The starting design was a 67-residue helical minibinder set against a cupin type-2 domain-containing protein from a Marinimicrobia bacterium.

Target: MKKTNITDIAPFYNIPLVEGRRIHLSGHLEIVHLALEPGGAMEAHSMPTDVFFYVLEGSGNLYVNDVQYSLGINEFIEVPKDTLRSWHNDSDFPLNLLVIKSISDQI

Starting binder: DLELYERLRREFEAAEREAEGMPKKERVRYLRRFKERLAEEEGSEEAARIIESLLNLYFFAHSMTVR

Predicted complex (target, then binder):
Amino acid sequence: MKKTNITDIAPFYNIPLVEGRRIHLSGHLEIVHLALEPGGAMEAHSMPTDVFFYVLEGSGNLYVNDVQYSLGINEFIEVPKDTLRSWHNDSDFPLNLLVIKSISDQI
Amino acid sequence: DLELYERLRREFEAAEREAEGMPKKERVRYLRRFKERLAEEEGSEEAARIIESLLNLYFFAHSMTVR
Repeated sequence: MKKTNITDIAPFYNIPLVEGRRIHLSGHLEIVHLALEPGGAMEAHSMPTDVFFYVLEGSGNLYVNDVQYSLGINEFIEVPKDTLRSWHNDSDFPLNLLVIKSISDQI
Repeated sequence: DLELYERLRREFEAAEREAEGMPKKERVRYLRRFKERLAEEEGSEEAARIIESLLNLYFFAHSMTVR
């Protein structure tokens, strides 16, 4: 076992105003730390697994198809597989969240 | 540079559509070759970083392992 700070992990996803860091990957679990600076947004996408989002700091807007969900610190939501979603940080503060998903045995 | 990101994202989306019918191993190979070609055409470190991120998001979203 090893204690790790996210500052020691290179982002696998690094675009203007958005950084994603894979902090865990096992045979059945993947966890990503996602940081959006003010004005940052992730494009709409879907995943073949259910996904759990947990806000660590700040607040943001999650769009699931045409529906907006506002989440702030310690709020969380599960998005079903094969459902389009996107994240937007329309605030003046950093948004930090965990993306937690199960990994299919058939990968 | 959001304008650069949006242009590269659109190009990558087109490549994803082209690869949609391919078996998983072939899709990975095709998209990696596409990434290499597009990064060479752009010639900047920022573009290369964005293109790599787009590929990595695709692999993440489709539960494709890199290990």

The binder's third helix lay across target strands around Phe12, Tyr13 and Asn14, reaching toward Met47 and Lys101. Its first helix met target Ile15, Pro16 and Glu43, and its tail touched target Leu25. All structures and outcomes here were computed, and none was tested experimentally. Each round made substitutions in the reference, the best binder so far.

## Round 1: R49K+L57Q

Binder Arg49 rested against target Asn14, and Leu57 against target Tyr13 and Met42. The pair came out far behind in the prediction, with no reliable binding pose. A polar glutamine may have suited that hydrophobic patch poorly, although lysine could have shared the blame.

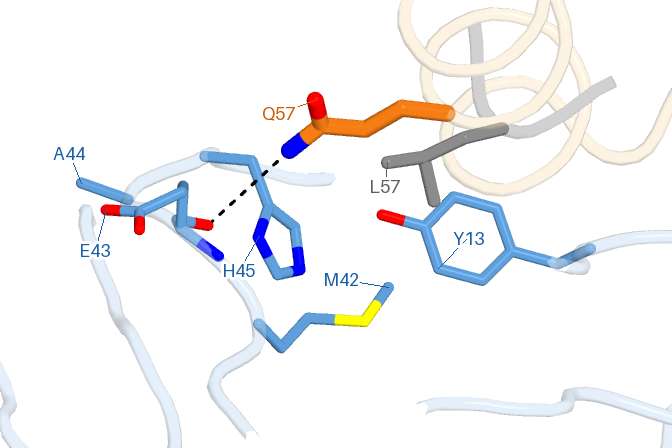
L57Q near target Tyr13 and Met42, with the old side chain gray, the new one orange and target residues blue. In every panel, a dashed line is a polar contact in that particular model; some don't hold up in repeat predictions, and the text doesn't count them.

## Round 2: Y5F+S53K

Binder Tyr5 touched target Ile15 and Pro16. Ser53 sat against target Tyr13 and Asn14, hydrogen-bonding to the latter's backbone. These substitutions were predicted to impair binding, and the pose became uncertain. A long lysine probably fitted the serine's space badly, but its effect was not isolated.

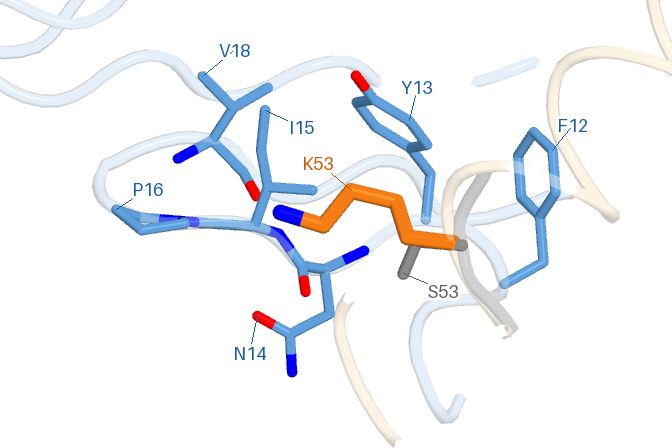
S53K laid onto the reference pose, near target Tyr13 and Asn14.

## Round 3: S53W

Binder Ser53, with its hydrogen bond to target Asn14, was now changed alone. Tryptophan was computed to be unfavorable and gave no dependable pose. Like lysine, it was much larger than serine and lacked the hydroxyl, suggesting a tight, polar site.

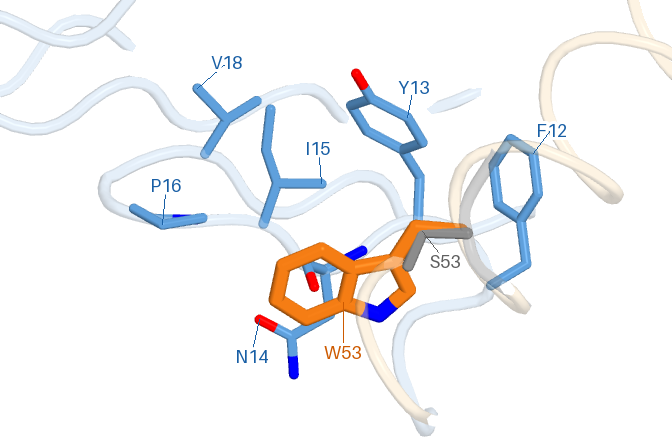
S53W laid onto the reference pose, beside target Tyr13 and Asn14.

## Round 4: R9I

Binder Arg9 lay against target Glu43. Isoleucine came out behind in the prediction, leaving the binder's placement unresolved. A short hydrophobic side chain presumably made a poorer neighbor for the carboxylate than a long, positive one.

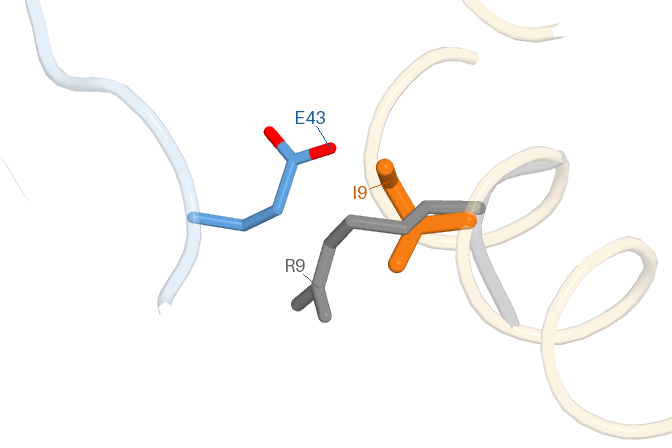
R9I laid onto the reference pose, near target Glu43.

## Round 5: R9K+R49K

Binder Arg9 and Arg49 contacted target Glu43 and Asn14, respectively. Replacing both with lysine was predicted to impair binding, and no convincing pose emerged. Charge was preserved, so arginine's reach or its broad, hydrogen-bonding guanidinium group may have mattered at one or both sites.

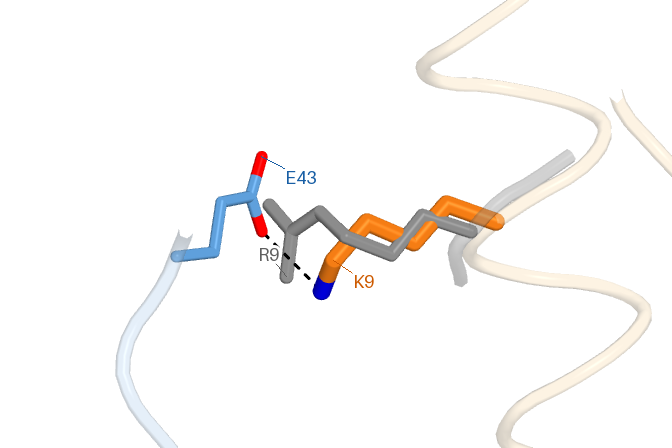
R9K beside target Glu43.

## Round 6: Y5F+S63G

Binder Tyr5 leaned on target Ile15 and Pro16, while Ser63 only grazed target Pro48, Thr49, Lys101 and Ile107. The variant came out ahead in the prediction and became the reference.

Phe5 kept the Ile15 contact and Gly63 made little contact, but binder Thr65 now reached target Arg22 and Leu25 and hydrogen-bonded to Glu30. Glycine's flexibility may have let the tail settle, though neither substitution was tested alone. Y5F's presence here also pointed to S53K as the likelier problem in round 2.

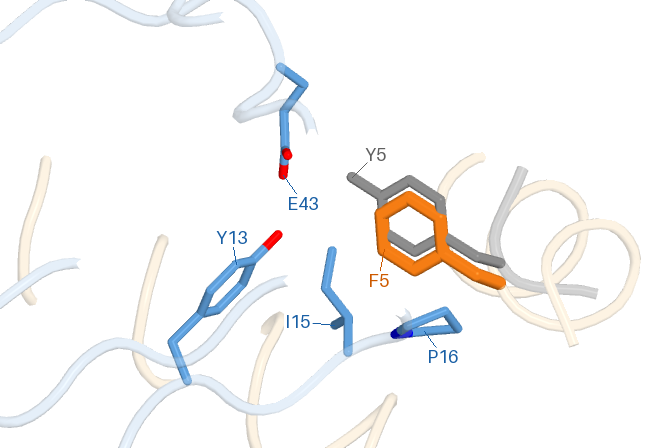
Y5F near target Ile15 and Pro16.

## Round 7: R49N+M64E

Binder Arg49 met target Asn14, and Met64 brushed target Ile107. The combination was computed to be strongly unfavorable, with no trustworthy pose. Every replacement of Arg49 had accompanied a setback, hinting that its long side chain mattered, but the added negative charge was another possible cause.

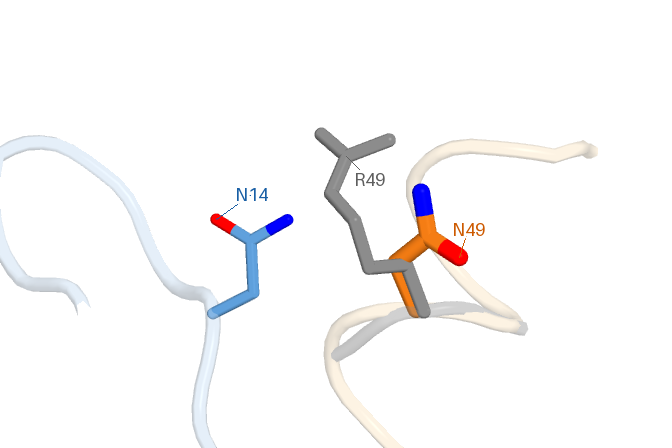
R49N next to target Asn14.

## Round 8: R9N+L57S

Binder Arg9 adjoined target Glu43, and Leu57 covered target Tyr13 and Met42. This pair fell far behind in the prediction and could not be placed with confidence. Asparagine removed a positive charge beside the glutamate, and serine removed hydrophobic bulk. Either could have contributed.

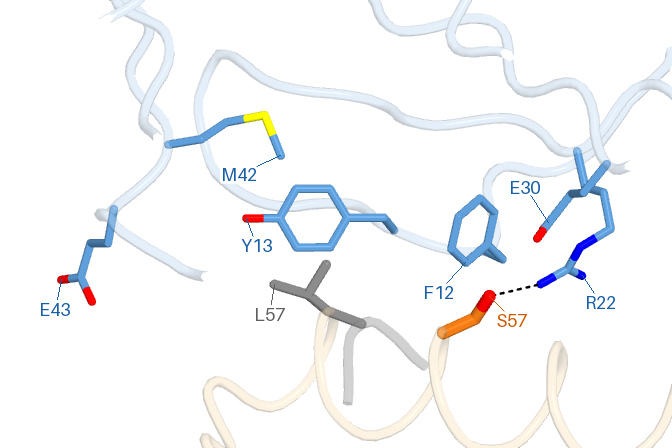
L57S near target Tyr13 and Met42.

## Round 9: F60Y

Binder Phe60 nestled among target Phe12, Glu30, Val32, Met47 and Lys101, with its backbone hydrogen-bonded to Lys101. Tyrosine was predicted to improve binding and was carried forward.

Tyr60 preserved those contacts, and binder Ala61 gained one with target Met47. A hydroxyl may have suited a site that mixed hydrophobic and charged residues, but no new hydrogen bond appeared to explain the gain.

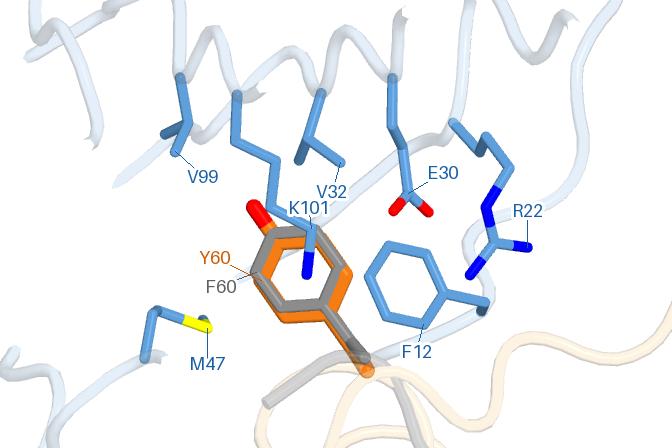
F60Y among target Phe12, Glu30, Val32, Met47 and Lys101.

## Round 10: G63N+T65R

Binder Gly63 skimmed target Gln106. Thr65 touched target Arg22, Leu25 and Glu30, hydrogen-bonding to the glutamate. The pair was computed to be favorable, and both substitutions entered the reference.

Asn63 packed against target Pro48 and hydrogen-bonded to Lys101. Arg65 met target Leu25 and Ile103 and formed a salt bridge with Glu30. Together, these interactions apparently outweighed the contacts lost between binder Leu2 and target Pro16, and between binder Ala61 and target Met47.

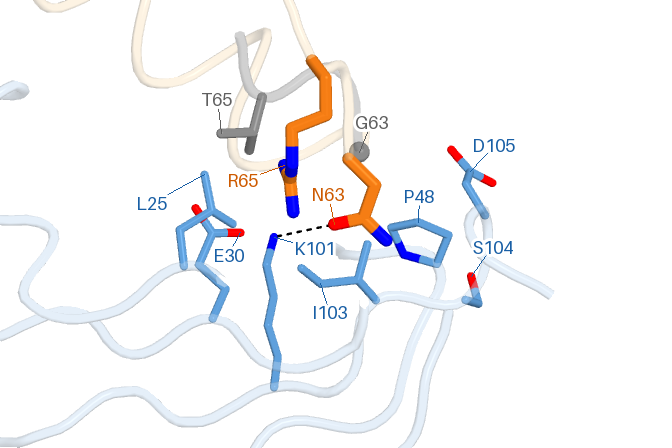
T65R and G63N near target Leu25, Glu30, Pro48, Lys101 and Ile103.

## Round 11: L57F+M64I

Binder Leu57 lay on target Tyr13 and Met42, while Met64 had no persistent partner. The variant came out ahead in the prediction and replaced the reference.

Phe57 retained leucine's contacts and extended to target His45, whereas Ile64 stayed clear of the target. The aromatic ring probably filled the patch better, consistent with the setbacks involving glutamine and serine, although it was never tried alone.

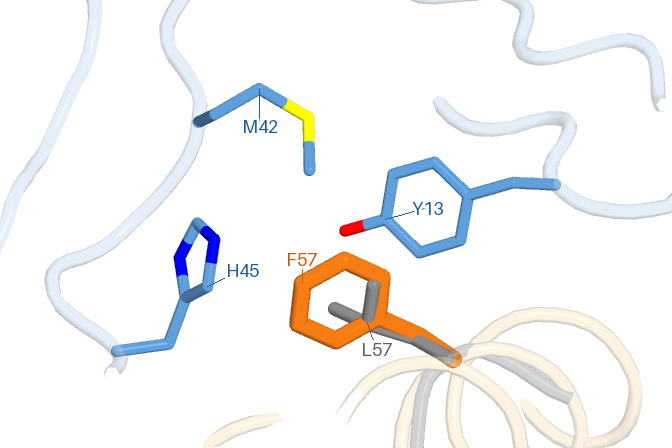
L57F against target Tyr13, Met42 and His45.

## Round 12: Y60F+R65G

Binder Tyr60 occupied the site between target Phe12 and Lys101. Arg65 had lost its salt bridge in the current reference and only brushed target Leu25. These substitutions were predicted to impair binding.

Phe60 kept tyrosine's contacts, Gly65 had no stable ones, and binder Ile50 lost touch with target Pro16. Undoing round 9 plausibly cost something, and glycine may have loosened the tail.

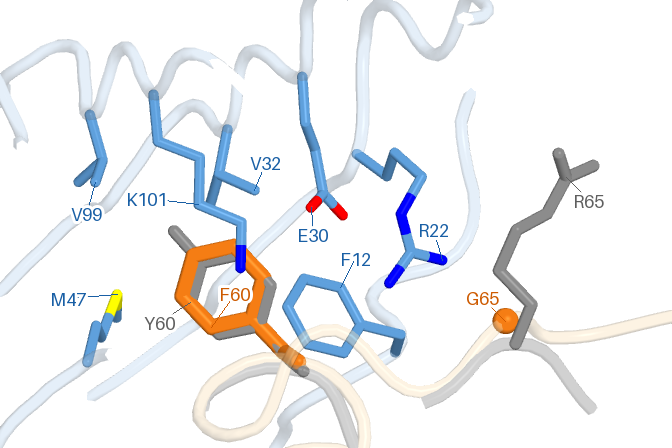
Y60F and R65G, with target Phe12, Arg22, Glu30 and Lys101.

## Round 13: Y60F+N63G

Binder Tyr60 and Asn63 both hydrogen-bonded to target Lys101, and Asn63 also touched target Pro48. Reversing both came out behind in the prediction.

Phe60 held the same contacts, including the backbone hydrogen bond, but Gly63 merely grazed target Gln106. Losing asparagine's interactions offered a likely reason, alongside the missing tyrosine hydroxyl.

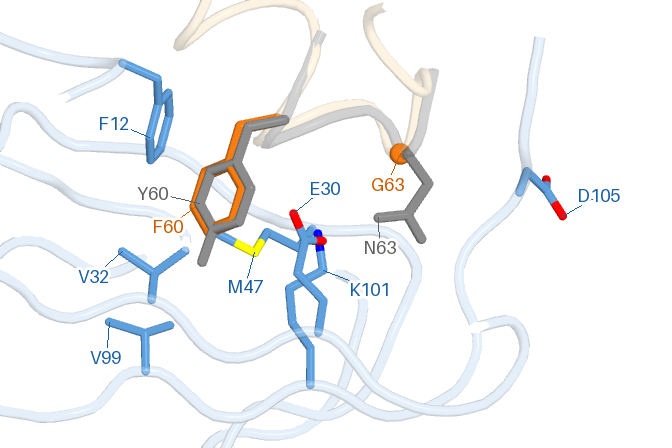
Y60F and N63G near target Phe12, Met47 and Lys101.

## Round 14: Y30F+H62N

Binder Tyr30, on the second helix, had no lasting target contact, and His62 lightly touched target Pro48. The prediction was essentially unchanged, so the reference stayed. Phe30 remained away from the target and Asn62 was equally marginal, suggesting that neither position contributed much.

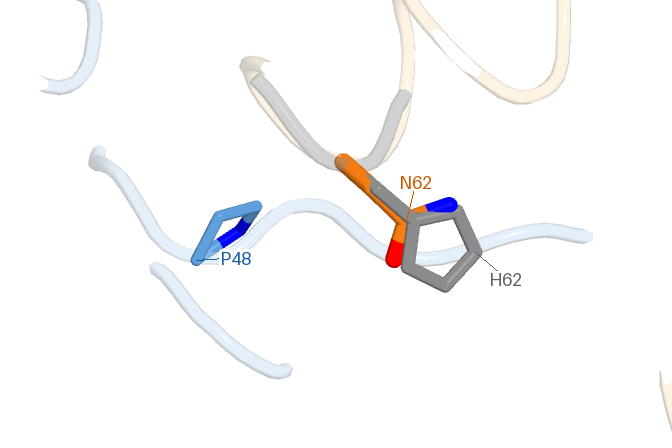
H62N near target Pro48.

## Round 15: F5L+E13K

Binder Phe5 rested on target Ile15 and Pro16, while binder Glu13 had no regular partner. The variant came out about level in the prediction and was not adopted.

Leu5 kept both contacts, so an aromatic ring seemed dispensable there. Lys13 did not engage the target. Binder Arg9 gained a salt bridge with target Glu43, without a net predicted benefit.

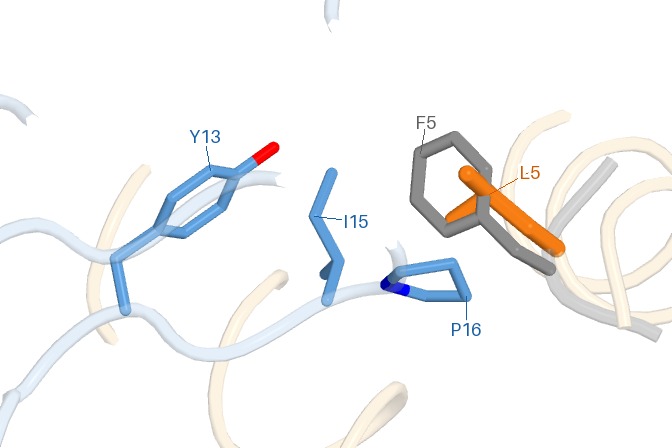
F5L beside target Ile15 and Pro16.

## Round 16: S53A+Y60F

Binder Ser53 touched target Tyr13 and hydrogen-bonded to the Asn14 backbone, while Tyr60 sat between target Phe12 and Lys101. The pair was computed to be strongly unfavorable.

Ala53 kept only Tyr13, and Phe60 retained tyrosine's contacts. Binder Ile50 lost target Pro16, although Arg65 settled onto target Leu25. The setback exceeded those of the other Y60F variants, suggesting that serine's hydroxyl mattered and that small size alone was insufficient.

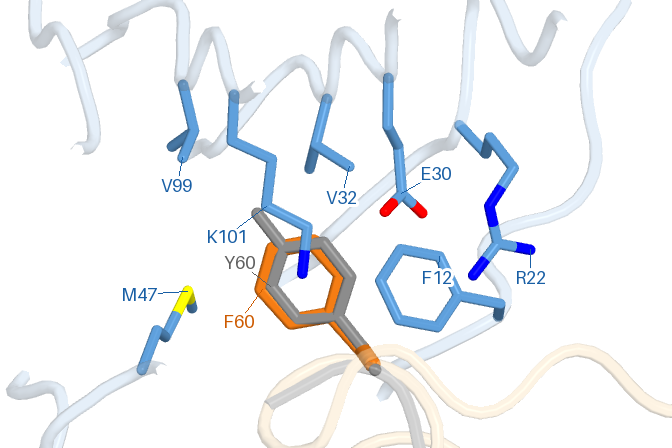
Y60F amid target Phe12, Glu30, Val32, Met47 and Lys101.

## What the predictions favored

The best design was the round 11 reference, carrying Y5F+L57F+F60Y+S63N+M64I+T65R. It came out far ahead of the start in the prediction, with a confidently modelled interface.

Final binder: DLELFERLRREFEAAEREAEGMPKKERVRYLRRFKERLAEEEGSEEAARIIESLLNFYFYAHNIRVR

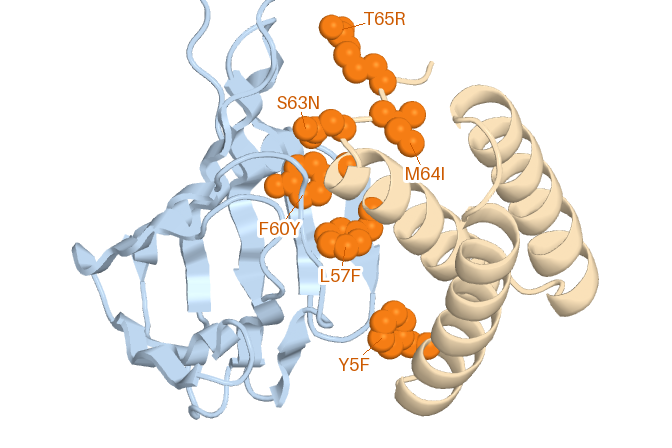
The final complex, with the target pale blue, the binder pale orange and side chains that differ from the start as orange spheres.

The predictions favored a third helix that hydrogen-bonded to the target's backbone, with Arg49 and Ser53 binding at Asn14 and Asn56 at Phe12. Binder Asn56 was never varied, nor was Ile50, which lay on target Pro16. Farther along, the preferred side chains were aromatic: Phe57 against target Tyr13, Met42 and His45, and Tyr60 between target Phe12 and Lys101. Binder Asn63 added a polar hold on that lysine, while Arg65's salt bridge did not persist.

On the first helix, the predictions favored Arg9 beside target Glu43 and accepted either phenylalanine or leucine at position 5. They argued against enlarging Ser53 or removing its hydroxyl, making position 57 polar, returning position 60 to phenylalanine, and replacing Arg9 or Arg49, even with lysine. Several of these cautions rested on paired substitutions, so the individual effects remained uncertain.